Side-chain replacements in a nanobody designed against a YlxR domain-containing protein

Target, the YlxR domain-containing protein: MIDCNPTIVRFCVACRQLINRCRLLRVTRDYEYGIVIEKGVGRSAYICSHHVCIIEAYHKKRLQRALHCQVADTTYAALEQRLQCNGCRR

Starting nanobody (VHH): QVQLQESGGGLVQPGGSLRLSCAASGLTSDDYALGWFRQAPGKEREFVAMILLINGQTDYADSVKGRFTISRDNGKNTVYLQMDSLKPEDTAVYYCAAASLDSGEFDLPSEYDSWGQGTQVTVSS

A model of the two together, with the target as the first chain:
Amino acid sequence: MIDCNPTIVRFCVACRQLINRCRLLRVTRDYEYGIVIEKGVGRSAYICSHHVCIIEAYHKKRLQRALHCQVADTTYAALEQRLQCNGCRR
Amino acid sequence: QVQLQESGGGLVQPGGSLRLSCAASGLTSDDYALGWFRQAPGKEREFVAMILLINGQTDYADSVKGRFTISRDNGKNTVYLQMDSLKPEDTAVYYCAAASLDSGEFDLPSEYDSWGQGTQVTVSS
């Protein structure tokens, strides 16, 4: 079930614009489980779900700044992998 | 230190208009969001509107869309909240707030580091 409210916008930390939440991936610093994607509870940051913004965030350490912690390369790889699912957001 | 000073509050009749101002000082760049929040008696502080200083994009709470307009003064760090078609449920203390652009949830009060003292808006006949 996709719960995408088209009126919700969030700030993409890569392109630095307000973007419809439906076109963003959420990355969260979960208190218990660390850095998780599209789940968890805690401080969150958003990136457009396309390669250009993920690469920009990677090179500029945008998630590290937004989440106030280290972010592993595997997190960025997981974001890219979600693009290849072509809208598989559950 | 970022400091915020609100003005423009008052008493108006239903259907009336007010313009709130928020003068911000101590901003070292345009890397901020400035927002308006409000708090009615016995309720939690609620998002009203925000503007990104870097590009002028805005967002509004659903309850005020089409009635309120946030804007900024060119060359100054002053933002305005034009409030039209005011209703009794708009009665609240209105707060200006500033947040750094390192988060993505600018409708949450916890994302804002600096707050003004508030200005009272009362909509009553």

The target site combines strand residues (V9, F11, R16, Q17, L18, S44, Y46) with nearby loop residues (T7, V13, C15, R43) and helical R65 and A66. The nanobody approaches it mainly through CDR2 and CDR3. Numbering is sequential along each chain rather than by an antibody scheme, and target residues are labelled as such.

All structures and outcomes here are computed, with predicted complexes assessed at their interface, and none is measured. Each variant is built on and compared with the reference, the best design so far, which changes only where stated.

1. L34I in CDR1 is paired with T58A in CDR2. L34 has no steady target contact, and T58 only grazes target L18. Predicted binding is essentially unchanged. I34 and A58 are as peripheral as the residues they replace, and although L52 now packs against target Q17 and L101 against target R16, this brings no net benefit.

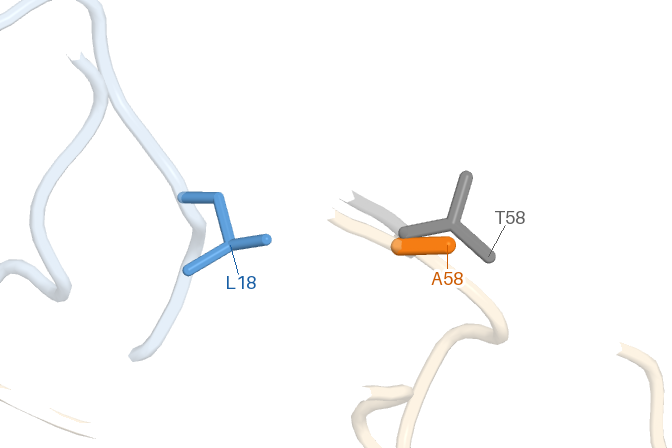
T58A beside target L18, with the old side chain in gray, the new one in orange and target residues in blue. Each close-up shows one of several predicted models, with close polar atoms joined by dashes; the discussion ignores those that don't recur across predictions.

2. L52F in CDR2 and L101N in CDR3 replace leucines that both pack against target F11, with L52 also meeting target L18. The variant is predicted to bind far more weakly. It has no reliable modelled pose. Added bulk at 52 or a polar amide at 101 could each disrupt this nonpolar patch, but their effects cannot be separated.

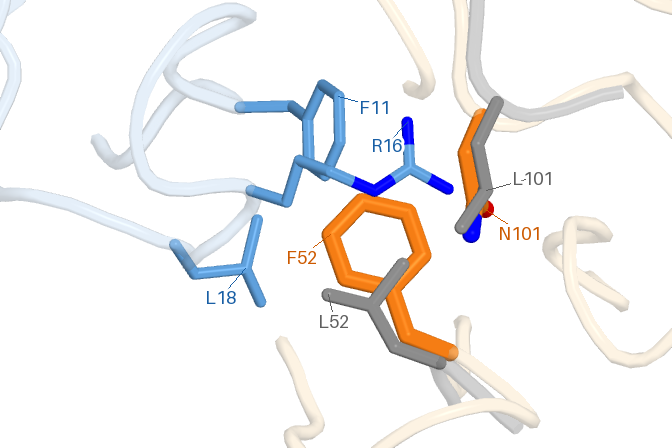
L52F and L101N with target F11, R16 and L18.

3. F106W enlarges a CDR3 ring that packs against target F11. The replacement is predicted to diminish binding sharply. The nanobody can no longer be placed with confidence, possibly because the larger indole does not fit where the phenyl ring does.

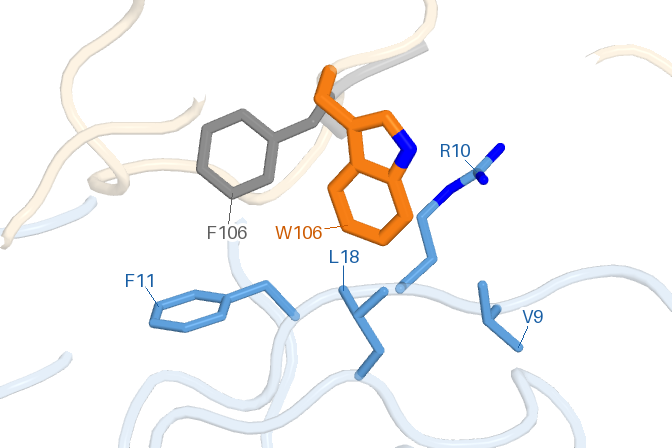
F106W with target V9, R10, F11 and L18.

4. F106V puts a small branched side chain in place of the same ring on target F11. The result is a predicted loss. V106 only brushes target F11 and L18, and a new salt bridge from E105 to target R10 does not compensate. With valine apparently too short and tryptophan too large, the position seems selective for size.

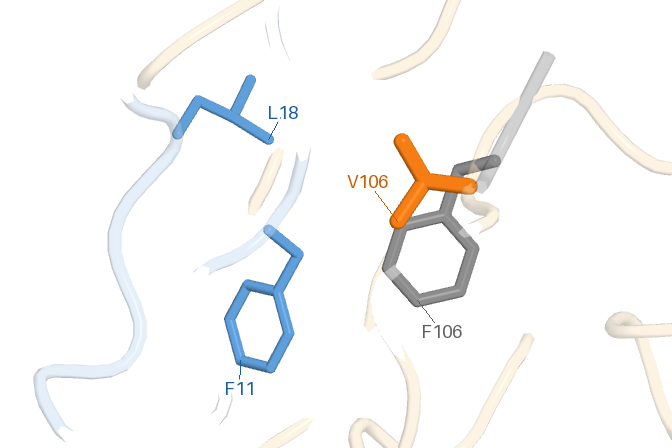
F106V with target F11 and L18.

5. D31Y in CDR1 is combined with G104E in CDR3. D31 forms a salt bridge with target R16, and G104 makes a backbone-to-backbone hydrogen bond with target F11. The variant scores far below the reference. Its pose is uncertain, and the cause could be the lost charge pair, a side chain forced into glycine's close approach, or both.

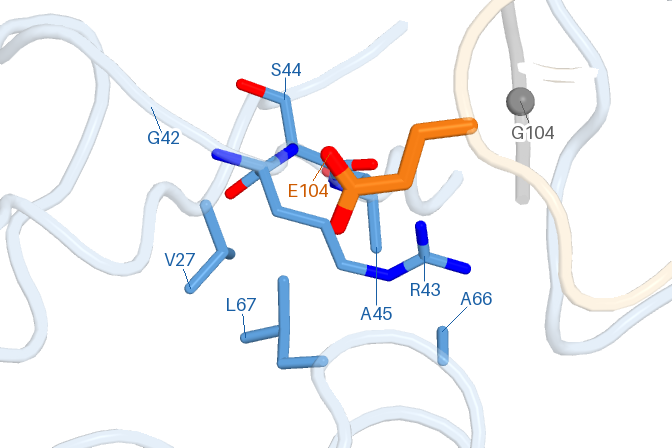
G104E, with the variant laid onto the earlier design's pose, among target V27, G42, R43, S44, A45, A66 and L67.

6. D31W and S103H introduce rings in CDR1 and CDR3. D31 pairs with target R16, while S103 lightly touches target F11, R43 and S44. A large loss is predicted. No dependable pose emerges. This variant and the previous one both remove D31, but each also enlarges a small CDR3 residue, so neither shows that the aspartate is required.

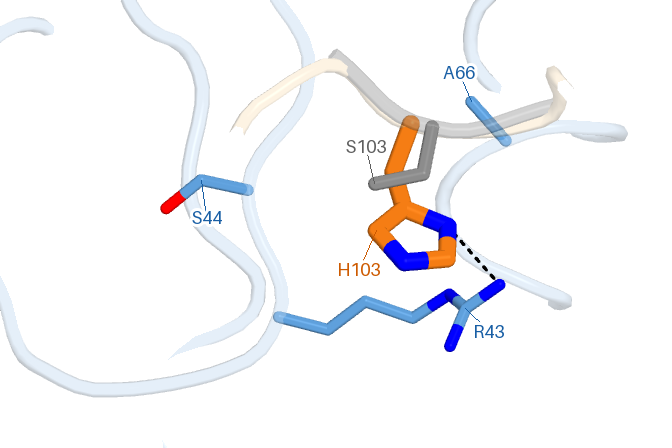
S103H with target R43, S44 and A66.

7. L52A shortens the CDR2 leucine lying against target F11 and L18. Predicted binding is much weaker. A52 keeps no steady target contact, which suggests that the leucine's reach across these hydrophobic side chains is central to the interface.

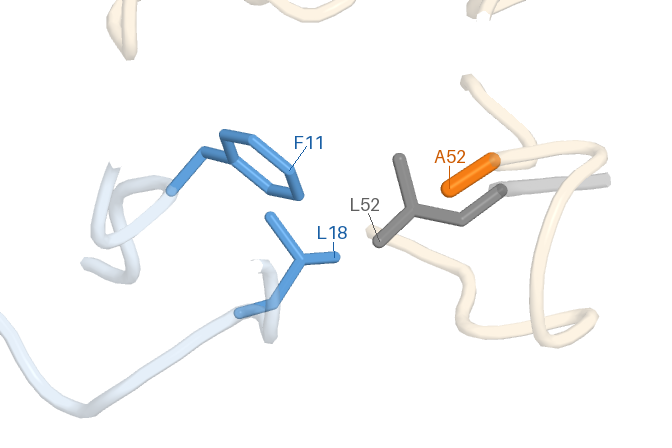
L52A with target F11 and L18.

8. L34I is combined with I54Y in CDR2. L34 makes no steady contact, and I54 packs against target R16. The variant is predicted to bind more tightly and becomes the reference. Y54 keeps that packing and adds a hydrogen bond to the target R16 backbone, while I34 stays out of contact. In CDR3, E105 trades its contacts with target Y46 for packing and a backbone hydrogen bond at target S44, and G104 loses its bond to target F11. Tyrosine is a plausible contributor, since rings sit well against arginine, but neither replacement is isolated.

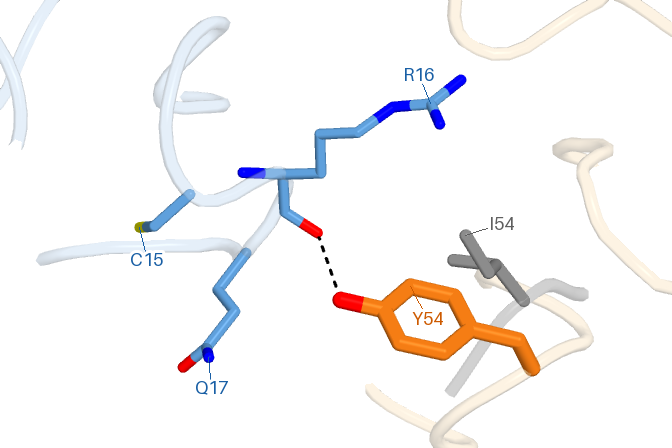
I54Y with target C15, R16 and Q17.

9. S103A removes the hydroxyl from a CDR3 residue that now only grazes target F11. The replacement is predicted to boost binding and is carried into the reference. A103 lightly touches target F11, V13 and A66. A methyl group may suit these nonpolar neighbors better than a hydroxyl, although such faint contacts are an incomplete explanation.

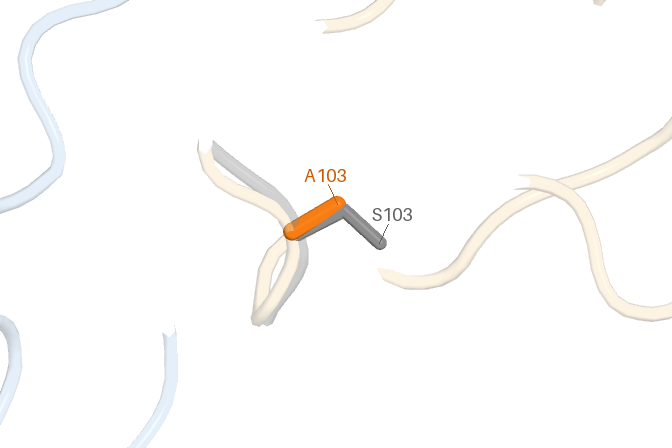
S103A, with no target residue close enough to be drawn.

10. D102M replaces a CDR3 aspartate that, in this reference, forms salt bridges with target R16 and R65 and packs against the latter. The variant scores below the reference. M102 retains the packing but cannot pair with either charge, and L101 loses a backbone hydrogen bond to target R16. D31 regains its salt bridge with that arginine, which apparently does not replace an acid at 102.

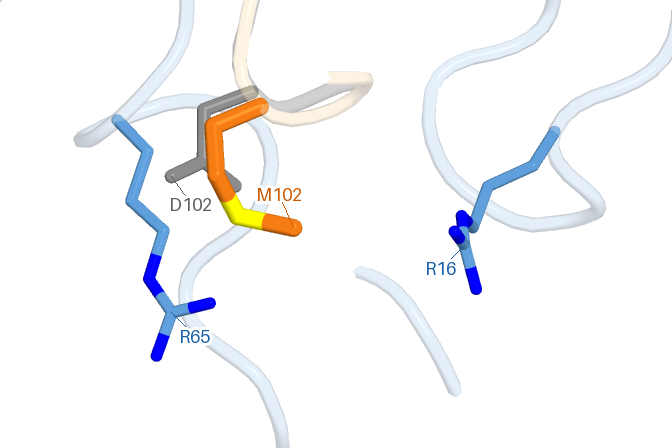
D102M with target R16 and R65.

11. G104F adds a ring where the glycine lies lightly against target F11, V13, S44, Y46 and A66. It is predicted to diminish binding greatly. F104 packs against target F11, but D102 loses its bridge to target R16 and its packing on target R65, and E105 no longer packs against target S44. The ring probably displaces the loop, consistent with the loss in the variant containing G104E.

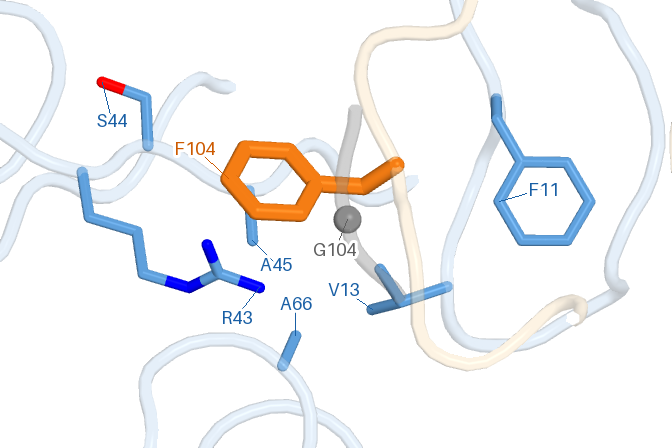
G104F with target F11, V13, R43, S44, A45 and A66.

12. Y54D replaces the tyrosine that packs against target R16 and hydrogen-bonds to its backbone. The variant scores level with the reference, and Y54 is kept. D54 makes only marginal contact with the arginine, so the tyrosine's interactions appear dispensable here. A negative charge near this basic surface may offset their loss, though no salt bridge is seen.

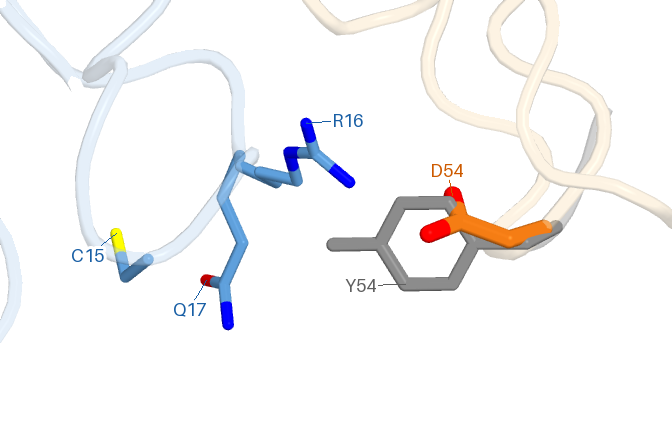
Y54D with target C15, R16 and Q17.

13. E111G removes the CDR3 side chain that forms a salt bridge with target R43. The variant is predicted to bind more weakly. G111 has no steady contact, and L101 loses its backbone bond to target R16 as D31 pairs with that residue. The missing charge pair is the likeliest cause, perhaps together with a more flexible loop.

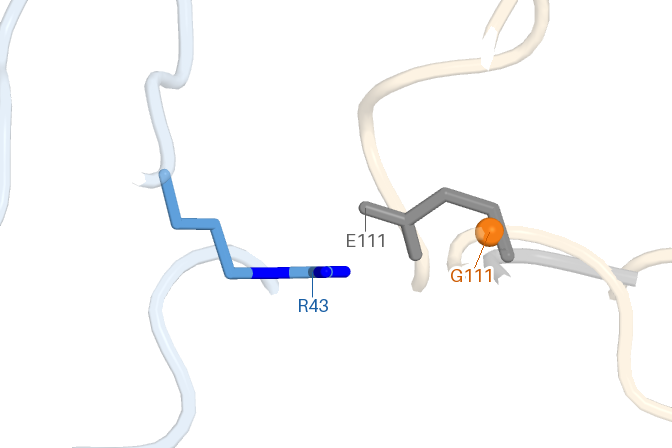
E111G with target R43.

14. L101V shortens a leucine that packs against target F11 and R16 and bonds to the latter through its backbone. The outcome is a large predicted loss. V101 keeps only the packing on target F11, and the salt bridge to target R16 passes from D102 to D31. Leucine's length may help hold the arginine where CDR3 can engage it.

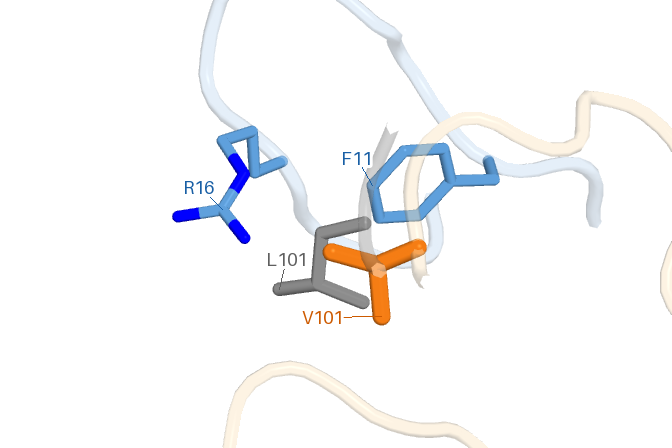
L101V with target F11 and R16.

15. M50F and L52V alter CDR2, where M50 grazes target L18 and L52 packs against target F11, Q17 and L18. The variant scores far below the reference. Both new residues pack against target L18, but V52 misses target F11 and Q17. Q57 also loses its packing on target Q17, and D31 bridges to target R16 as the polar links from L101 and D102 disappear. Shortening residue 52 is a likely cause, given L52A, although F50 may contribute.

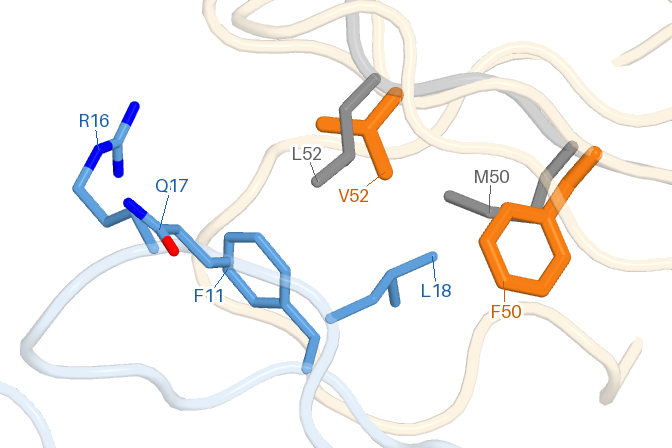
L52V and M50F with target F11, R16, Q17 and L18.

16. T58A, this time alone, trims the CDR2 threonine that grazes target L18. The result is a predicted gain, and the variant becomes the reference. A58 makes the same faint contact, so the contacts do not explain the improvement. Its neutral showing alongside L34I in variant 1 suggests a dependence on the surrounding sequence.

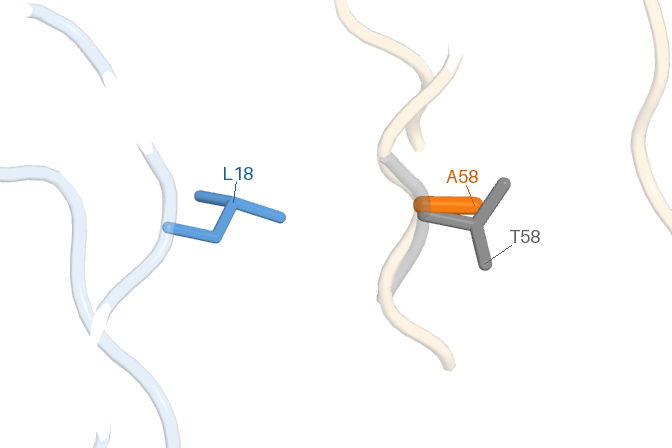
T58A with target L18.

17. L101Y and E111D both alter CDR3. L101 packs against target F11 and R16, with a backbone bond to the latter, and E111 pairs with target R43. The variant is predicted to bind much more weakly. Y101 keeps the packing but not the bond, and D111 has no steady contact. Y54 and D102 lose their hold on target R16, which pairs with D31. The ring may crowd that arginine and the shorter acid may fall short of its partner, but their shares are unresolved.

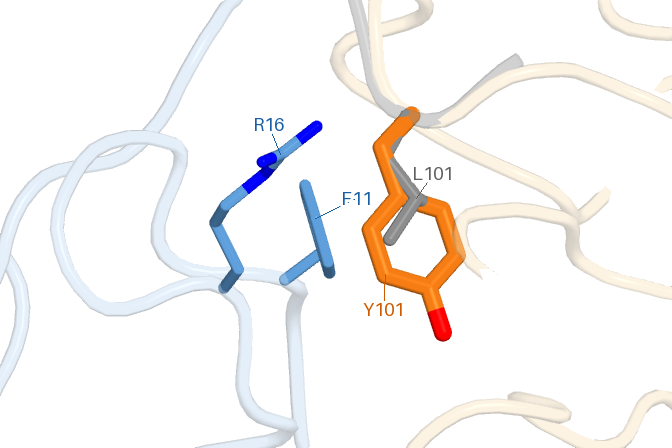
L101Y with target F11 and R16.

18. Y54L in CDR2 is paired with L108K in CDR3. Y54 packs against and hydrogen-bonds to target R16, whereas L108 has no steady target contact. Predicted binding falls steeply. L54 only skims the arginine, and K108 remains out of contact. D31 replaces the polar links from L101 and D102 to target R16, and E105 loses its bond to target S44. Because Y54D is tolerated, losing the ring alone is an insufficient explanation; lysine may disturb CDR3 or be disfavored near a basic target.

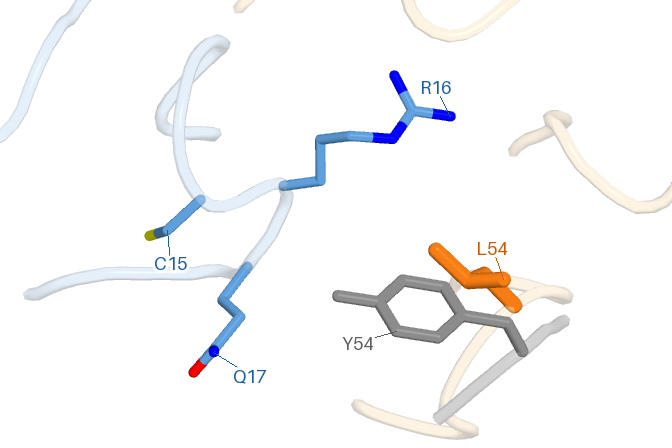
Y54L with target C15, R16 and Q17.

19. L101G removes the side chain that packs against target F11 and R16. The variant scores far below the reference. G101 preserves the backbone bond to target R16 but none of the packing. D102 yields that arginine to D31, Q57 stops packing against target Q17, and E105 loses its bond to target S44 while settling against target Y46. The backbone bond evidently cannot stand in for a well-fitting side chain.

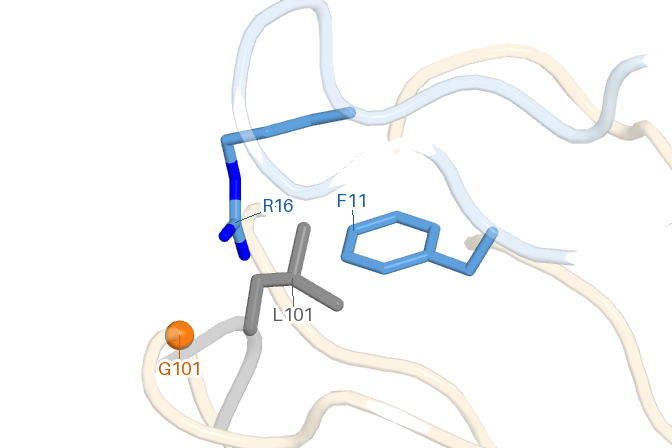
L101G with target F11 and R16.

The best design is variant 16, which carries L34I, I54Y, T58A and S103A. It has a confidently modelled interface and is predicted to bind far more tightly than the starting nanobody.

Final nanobody: QVQLQESGGGLVQPGGSLRLSCAASGLTSDDYAIGWFRQAPGKEREFVAMILLYNGQADYADSVKGRFTISRDNGKNTVYLQMDSLKPEDTAVYYCAAASLDAGEFDLPSEYDSWGQGTQVTVSS

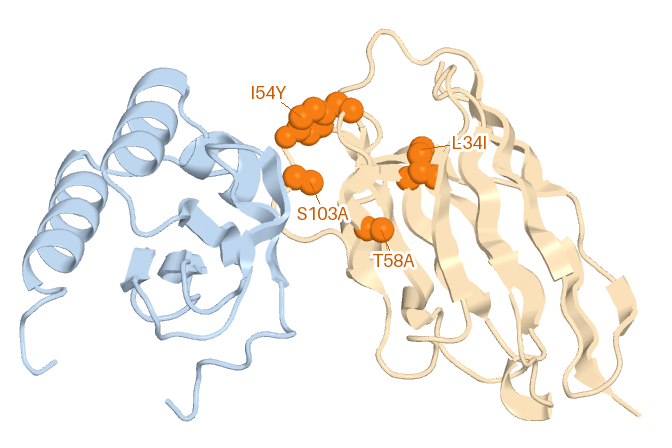
The whole final complex, with the target in pale blue, the binder in pale orange and side chains that differ from the start as orange spheres.

The predictions favor a closely fitted hydrophobic center, with binder L52, L101 and F106 against target F11, and L52 extending to target Q17 and L18. Smaller side chains at these positions score worse, as does every variant with a larger one, although only at 106 is enlargement tested alone. Binder M50 and Q57 add contacts at target L18, and D59 packs against target V9.

Around this center, the predictions favor acids that reach the target's arginines: aspartate at binder position 102 for target R16 and R65, and glutamate at 111 for target R43. Binder E105 engages target S44, and position 54, beside target R16, accepts tyrosine or aspartate. Small residues are preferred elsewhere, with alanine at 103, glycine at 104 and, in the improved background, alanine at 58. The changes to avoid are resizing the hydrophobic center, removing the acids at 102 or 111, and adding bulk at 104, even when a new contact forms in exchange.